Mutating a nanobody against Gp437

An aspartate on a strand of Gp437 stood out in the site, offering a negative charge beside a helical surface of leucines, lysines and polar side chains. A nanobody facing this site was mutated, and each new design was compared with the best so far, the incumbent. All structures and binding outcomes here were predicted by computer rather than measured.

Target sequence: MHYEETKKDLFTLPTDYVLAHCIATDARMGAGIAVEFAKRYGGLRPKLQNMDLAIGDVILYKKNILTHQVLNLITKKYSTGKPTRDSFNQTILNLKKVVLENNIKKIGMPLIGSGLDRLSWSESRNFIQETFKDIDVEIIVCKL

Starting nanobody: EVQLVESGGGLVQAGGSLRLSCVASGIIISDNIMAWYRQPPGNERDWVATIFQSITLYADSVKGRFTVSRDNAKNTLYLQMNSLEPEDTATYYCWDRANKIWGQGTLVTVSS

Predicted starting complex, target first:
């Protein structure tokens, strides 16, 4: 695994990076970086809202070859709520399974689980690094 | 057809130990995210432990006392339960995340 944190706009990564972000089962995508994902990837929000989503689900979305693929990490029940450490960690394990199943080699993400979700970034980072340490993947965490 | 069959439950004194087994058919346990849940009498199912590849996760209430493991040759998931407390009394279920399949459960009763 290659892991990097950098000061960069996530959406400026090359399009061969699959972008990951956390959302709730209701897929409202009305706050934080989820607003940008809903705006930039038309069809994403209605597709997710038409699914029976559960905490721990990881949904890969492909609009077309000209845009990033998106990994939607379902870490909480309601958009107004917060994930638990357990729900976040179980979702990260499922992310690893989806990454392996889809042969994903390059992932970009924000500081997932922090900010509005109020999880410790150092704990989230440590779990992400431990989870992916034995697979051939590049992870770039983009912060502004 | 995916089937999960738990065994090893029973009556045990507080402070004692039990080892639960979950034999799987129709899936390869080593390729899947597998978990243990428990349902105390009159309550909802609670997450206990998860295993995928080399990673294990535990609920705070069982950390240091319970160990999840697997035997790939037997396609069997285990839960080693030590230092059992009456609060551990529950029906224990194994769970396959990919297929969202539960076993039938095995009852563990911890007497004080």
């Amino acid at each position: 695994m290659h892991y990097e944190e950098t000061k960069k706009d996530l959406f400026t990564l090359p399009t061969d990076y699959v972008l990951a972000h956390c959302i709730a089962t209701d897929a409202r995508m009305g706050a934080g970086i989820a607003v940008e994902f809903a705006k930039r990837y038309g069809g994403l929000r209605p597709k997710l809202q038409n699914m029976d989503l559960a905490i721990g689900d990881v949904i890969l979305y492909k609009k077309n070859i000209l845009t990033h693929q998106v990994l939607n990490l379902i870490t909480k029940k309601y958009s107004t709520g917060k994930p638990t450490r357990d729900s976040f960690n179980q979702t990260i394990l499922n992310l690893k399974k989806v990454v392996l199943e889809n042969n994903i080699k390059k992932i970009g993400m924000p500081l997932i689980g922090s900010g509005l979700d109020r999880l410790s970034w150092s704990e989230s980072r440590n779990f992400i690094q431990e989870t992916f340490k034995d697979i051939d993947v590049e992870i770039i965490v983009c912060k502004l | 057809e995916v089937q999960l069959v738990e065994s090893g439950g029973g009556l045990v004194q507080a402070g004692g130990s039990l080892r639960l087994s979950c034999v799987a058919s129709g899936i390869i346990i080593s390729d899947n995210i597998m978990a243990w849940y428990r349902q105390p009498p009159g309550n909802e199912r609670d997450w206990v432990a998860t295993i995928f590849q080399s990673i294990t996760l535990y609920a705070d209430s069982v950390k240091g006392r319970f160990t999840v493991s697997r035997d790939n040759a037997k396609n069997t998931l285990y839960l080693q339960m030590n230092s059992l407390e009456p609060e551990d009394t529950a029906t224990y279920y194994c769970w396959d995340r990919a297929n969202k399949i539960w076993g039938q459960g095995t009852l563990v009763t911890v007497s004080s």

Numbering runs sequentially along each chain rather than by an antibody scheme. At the start, the binder's CDR3 loop met that aspartate, target D57, while CDR1, CDR2 and framework residue W47 lay against the target's helices.

The first design changed F to W at position 52 and L to M at position 57, both in CDR2. Binder F52 had rested against target K96 and K97, and binder L57 against target N89, Q90 and F127. With these mutations, the binder was predicted to bind far less tightly. No reliable pose emerged, so crowding by the larger tryptophan was only one possible cause.

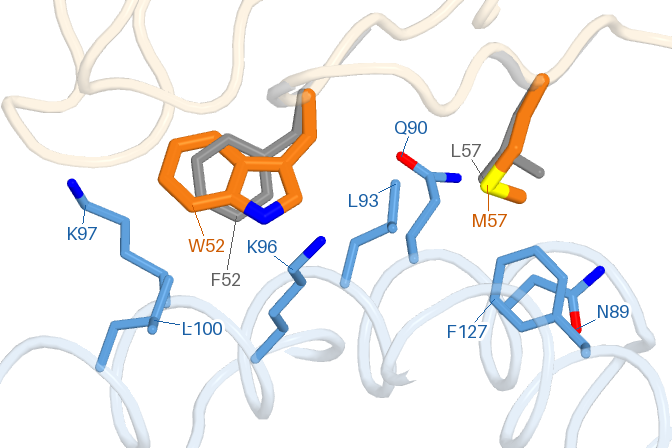
F to W at position 52 and L to M at position 57, overlaid on the earlier pose, with old side chains gray, new ones orange and target residues including K96, K97 and F127 blue. In every panel, a dashed line is a polar contact in that particular model; the text counts only contacts that most of the models share.

Next came F to Q at position 52 and I to M at position 55. Binder F52 had lain along the target's lysines, and binder I55 against target L93, F127 and T131. The pair left the nanobody a much weaker binder in the prediction, with no dependable placement. Glutamine may have been a poor substitute for a ring that could cover the lysines' hydrocarbon stems.

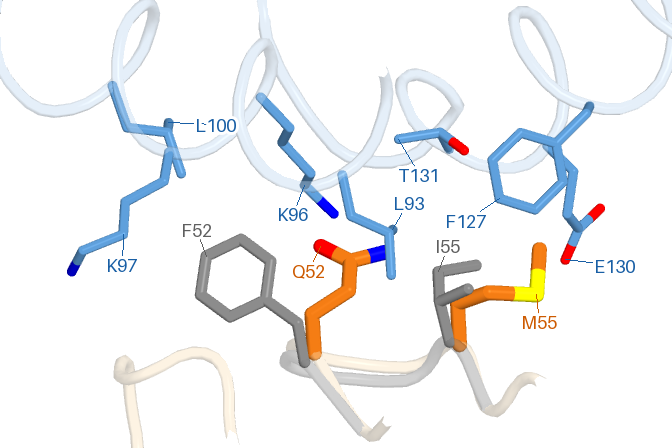
F to Q at position 52 and I to M at position 55, overlaid on the earlier pose near target L93, K96 and F127.

Another design combined I to L at position 33, in CDR1, with F to L at position 52. Binder I33 had touched target L93, N94 and K97, sharing the last with binder F52. The predicted call was sharply reduced binding. The pose was uncertain although both positions stayed hydrophobic, suggesting that shape mattered at one or both.

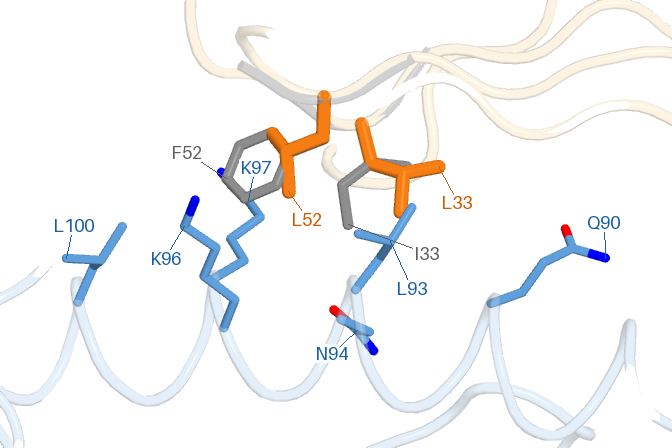
I to L at position 33 and F to L at position 52, overlaid on the earlier pose near target L93, N94 and K97.

D to Q at position 31 was paired with A to D at position 98. The backbone of binder D31 had hydrogen-bonded to target K97, which binder A98 only grazed. These mutations were expected to improve binding, and both were carried forward. Binder Q31 kept the backbone bond, while binder D98 lay against target K97 and formed a salt bridge with it. That attraction plausibly outweighed repulsion from nearby target E101, though neither mutation was tested alone.

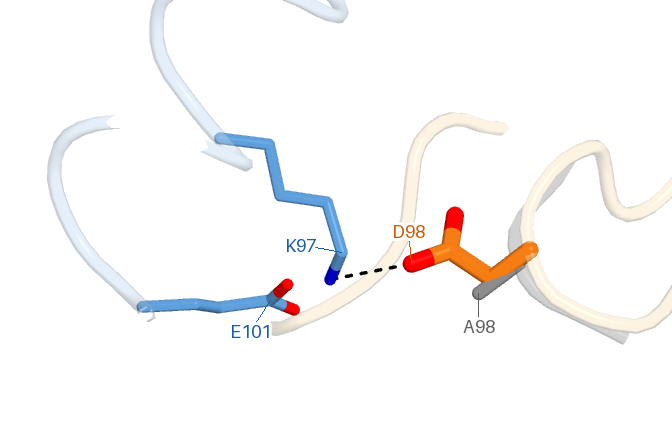
A to D at position 98, with target K97 and E101.

The following design changed I to L at position 33, F to Y at position 52 and Q to T at position 53. Binder I33 and F52 had together covered target N94, K96 and K97, and binder Q53 had hydrogen-bonded to target K96. Against the target, the combination made for a far worse predicted binder. It had no trustworthy pose from which to assign the loss to any one mutation.

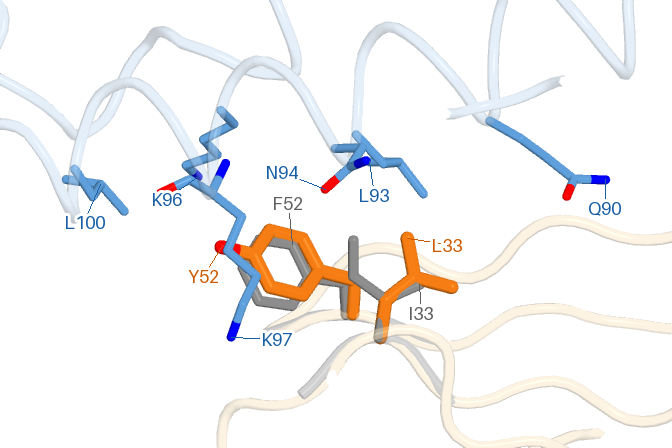
I to L at position 33 and F to Y at position 52, overlaid on the earlier pose near target N94, K96 and K97.

N to S at position 32 came with K to R at position 100. Binder N32 had brushed target K97, and binder K100 had formed a salt bridge with target D57. The variant's computed affinity came out ahead, making it the incumbent. Binder R100 bridged to both D52 and D57 of the target and hydrogen-bonded to the D52 backbone. Binder S32 remained peripheral, and binder Q31 lost its backbone bond. Arginine's broad charged tip probably suited the paired aspartates, although serine may also have contributed.

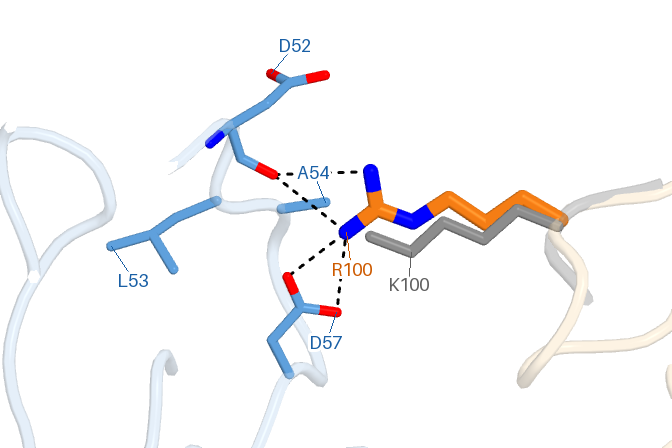
K to R at position 100, with target D52 and D57.

The next mutations were L to I at position 57 and D to L at position 98. Binder L57 had nestled among target N89, Q90, L93 and F127, while binder D98 had paired with target K97. With both changes, the modelled binder appeared to bind much less tightly. Binder I57 kept the same neighbors and binder T50 gained contact with target L93, but binder L98 made no lasting contact and binder R100 lost its bridge to target D52. Lost charge pairing seemed the likeliest cause.

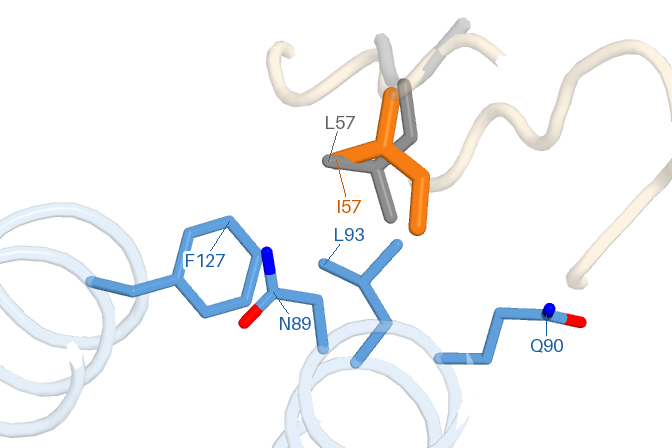
L to I at position 57, with target N89, Q90, L93 and F127.

Within CDR3, R to N at position 97 accompanied R to K at position 100. Binder R97 had bridged to target D57, hydrogen-bonded to the backbone of target I55 and G56, and leaned on target G56 and N94. Binder R100 had spanned the aspartates. The mutations left the nanobody a weaker predicted binder. Binder N97 hydrogen-bonded to target N94, while binder K100 found no steady partner. Contacts regained by CDR1 apparently could not replace the arginines' network.

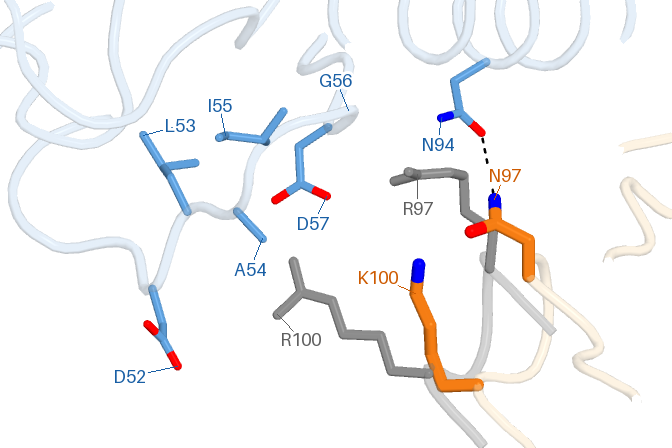
R to N at position 97 and R to K at position 100, with target D52, G56, D57 and N94.

A further design changed F to V at position 52, L to E at position 57 and R to K at position 97. The old residues had met the target's lysines, its L93 and F127 patch, and its D57, respectively. The prediction called for greatly reduced binding and gave no settled pose. Placing glutamate against a partly hydrophobic patch may have been costly, but its effect was not isolated.

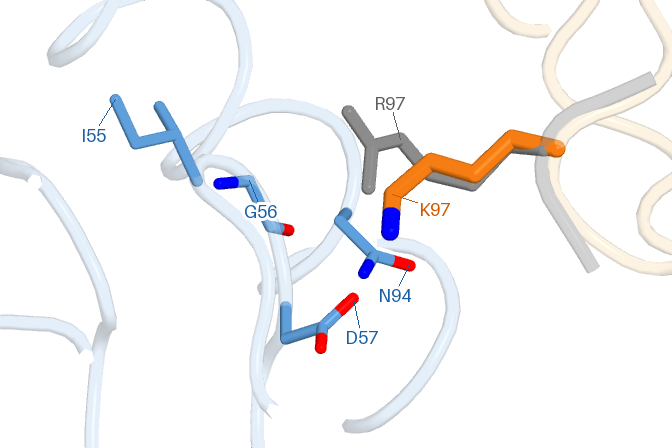
R to K at position 97, overlaid on the earlier pose near target I55, G56, D57 and N94.

I to H at position 55 was made alone, where the binder's isoleucine had contacted target L93, F127 and T131. It was expected to improve binding and was kept. Binder H55 still sat against target L93 and T131, gave up target F127 and added a hydrogen bond to target K96. This spot seemed to suit a side chain that combined packing with polar bonding.

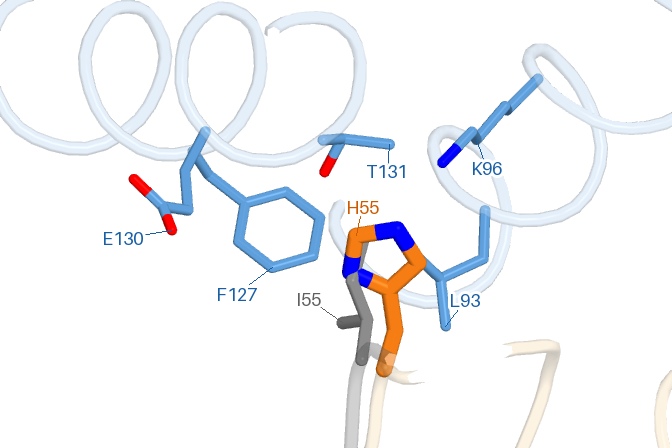
I to H at position 55, with target L93, K96, F127 and T131.

H to F at position 55 then replaced the ring that had touched target L93, K96 and T131. By the prediction, this made for a worse binder against the target. Binder F55 contacted target L93, E130 and T131, and binder F52 reached target L93, but the hydrogen bond from position 55 was gone. Extra nonpolar contact apparently did not repay that loss.

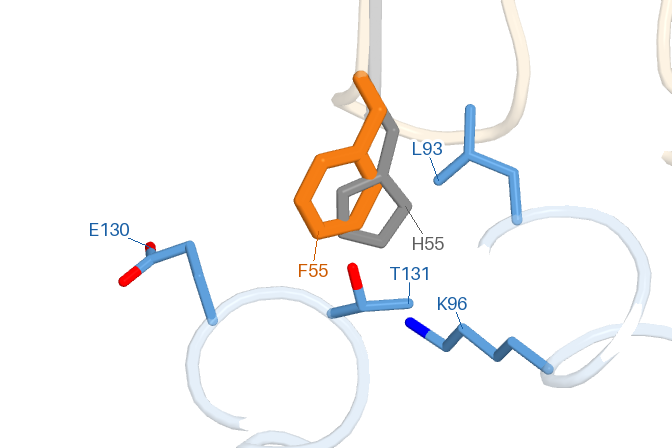
H to F at position 55, with target L93, K96, E130 and T131.

Another design brought M to L at position 34, A to I at position 59 and N to T at position 99. Of these binder residues, only A59 had even skimmed the target, at its D86. Set against the incumbent, the predicted affinity came out ahead, and all three were carried forward. None of the new residues held a steady target contact, so the contacts did not explain the gain.

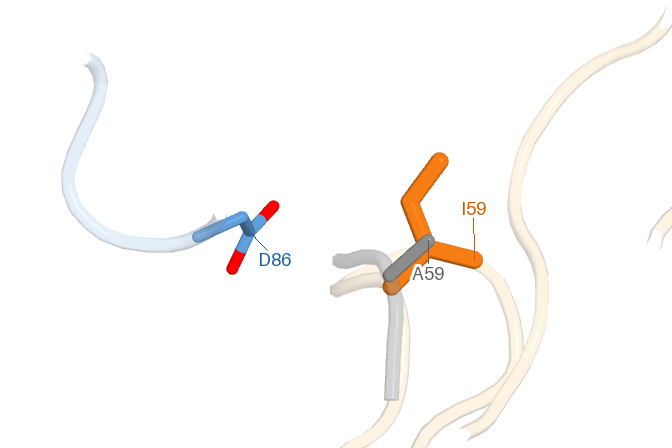
A to I at position 59, with target D86.

I to D at position 33 was joined by T to Y at position 50. Binder I33 had pressed against target N94 and K97, while binder T50 had scarcely reached target Q90 and L93. With this pair, the binder was predicted to bind far less tightly and could not be placed with confidence. A buried charge or an oversized ring could each have been responsible.

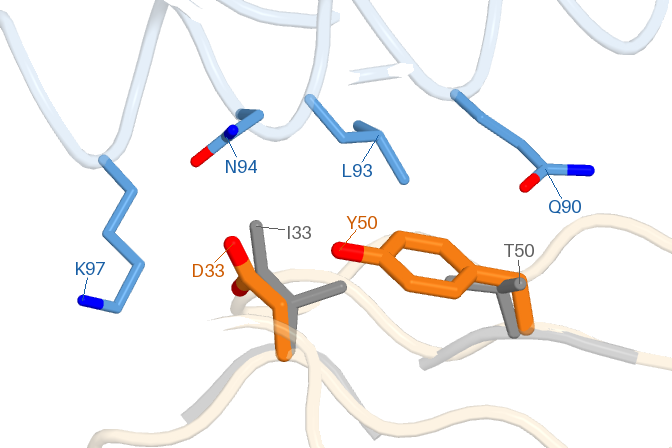
I to D at position 33 and T to Y at position 50, overlaid on the earlier pose near target Q90, L93, N94 and K97.

Then came S to F at position 32, R to D at position 97 and R to K at position 100. Binder S32 had lightly touched target K97, and the arginines had engaged the target's aspartates. These mutations left a much weaker computed binder with no reliable pose. Repulsion between binder D97 and target D57 was a plausible contributor.

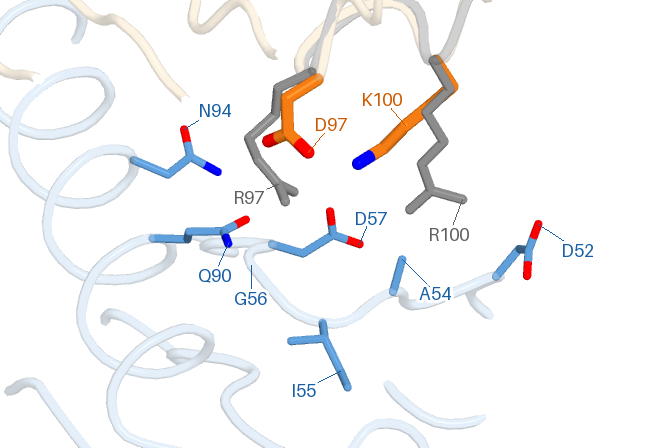
R to D at position 97 and R to K at position 100, overlaid on the earlier pose near target D52, G56 and D57.

R to G at position 100 changed only the binder residue that had bridged target D52 and D57. The predicted verdict was a steep reduction in binding, and the pose became uncertain. Glycine has no side chain to pair with the aspartates, and it may also have loosened the loop.

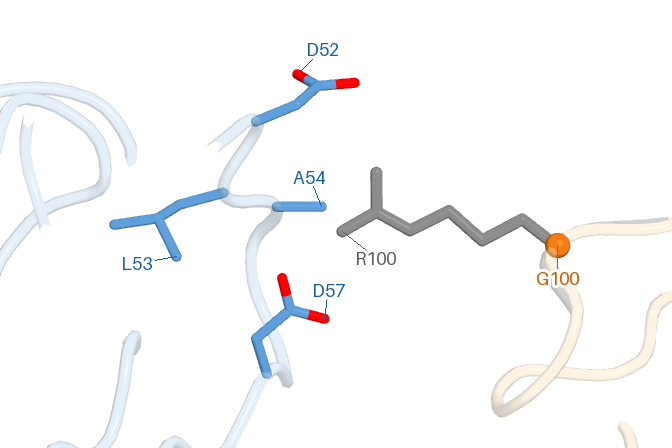
R to G at position 100, overlaid on the earlier pose near target D52 and D57.

R to Y at position 100 put an aromatic ring where arginine had met those same aspartates. It was expected to weaken binding greatly. Binder Y100 hydrogen-bonded to target D57 but formed no salt bridge. Binder Q31 and D98 gained contact with target K97, while binder R97 lost its packing against target N94. A neutral hydrogen bond donor seemed insufficient for this acidic patch.

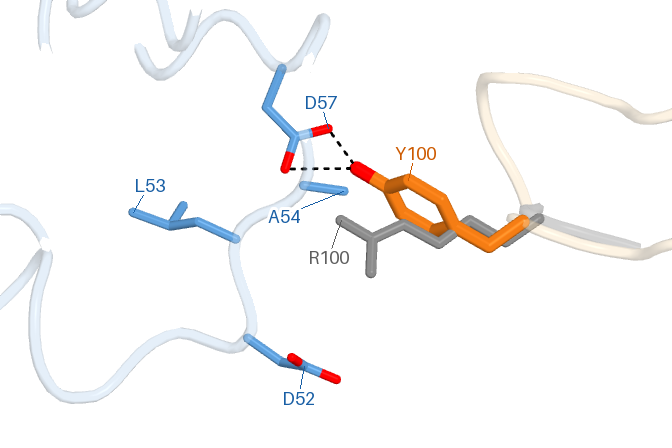
R to Y at position 100, with target D52 and D57.

H to R at position 55 was combined with R to K at position 97. Besides packing, binder H55 had hydrogen-bonded to target K96 and, in this incumbent, the backbone of target T131. Binder R97 had held target D57 and the adjoining backbone. Against the target, these made for a far worse modelled binder, without a dependable pose. Target K96 may have repelled the new arginine, or lysine may have failed to reproduce the backbone bonds.

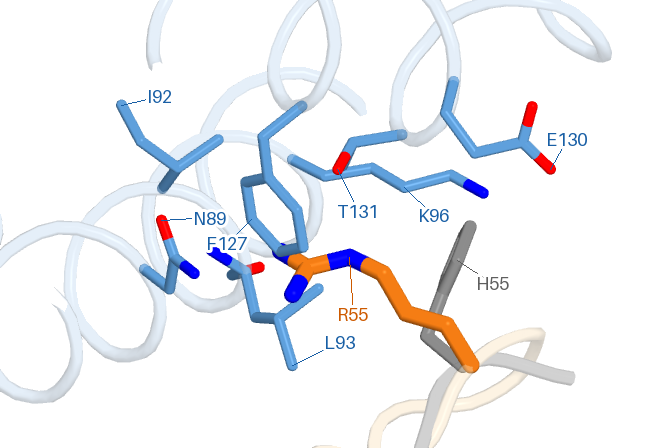
H to R at position 55, overlaid on the earlier pose near target L93, K96, E130 and T131.

H to I at position 55 restored the starting residue where histidine had bonded to target K96 and T131. Set against the incumbent, its computed affinity came out behind. Binder I55 again lay against target L93, F127 and T131 without hydrogen bonds, supporting the inference that histidine's polar contacts were useful.

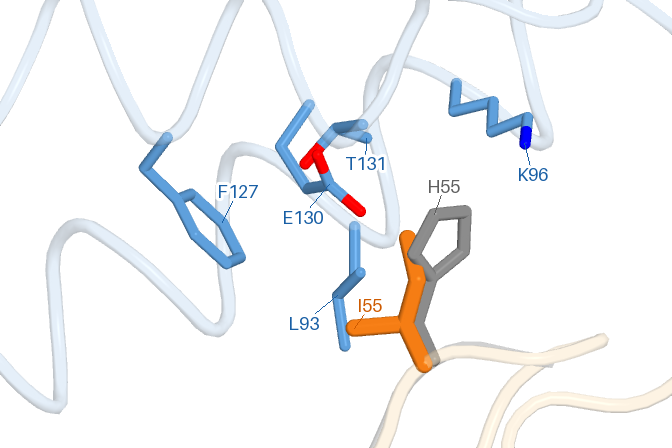
H to I at position 55, with target L93, K96, F127 and T131.

The best design overall therefore carried Q31, S32, L34, H55, I59, D98, T99 and R100. It was predicted to bind far better than the starting nanobody, and its interface was modelled with confidence.

Final nanobody: EVQLVESGGGLVQAGGSLRLSCVASGIIISQSILAWYRQPPGNERDWVATIFQSHTLYIDSVKGRFTVSRDNAKNTLYLQMNSLEPEDTATYYCWDRDTRIWGQGTLVTVSS

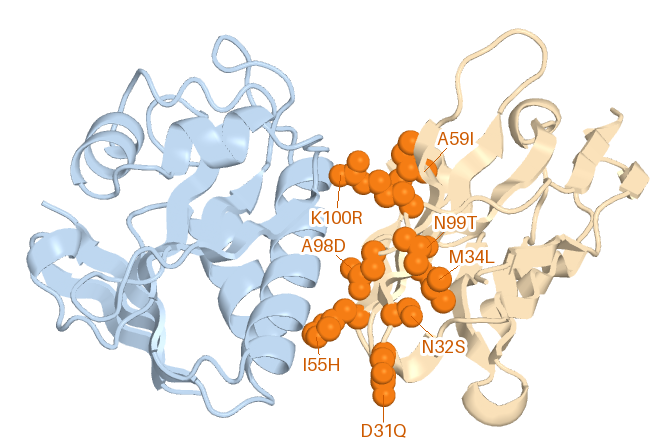
The whole final complex, with the target pale blue, the binder pale orange and side chains that differ from the start as orange spheres.

The predictions favored a binder that matched the target's charges through CDR3, with arginines at positions 97 and 100 facing the region of target D52 and D57, and aspartate at position 98 facing target K97. At binder position 55 they favored histidine, which could both pack and hydrogen-bond, over isoleucine or phenylalanine. Single mutations supported the choices at positions 55 and 100, whereas the others rested on combined changes.

Along the helices, the favored designs retained binder I33, F52 and L57 as hydrophobic packing residues and binder Q53 as a hydrogen bond partner for target K96. Binder W47 lay against target D86 and Q90 but was never varied. The predictions most directly disfavored uncharged replacements at binder position 100. They also went against every design that replaced binder I33, F52, L57 or R97, and the one that enlarged binder T50, although accompanying mutations left each individual cost unresolved.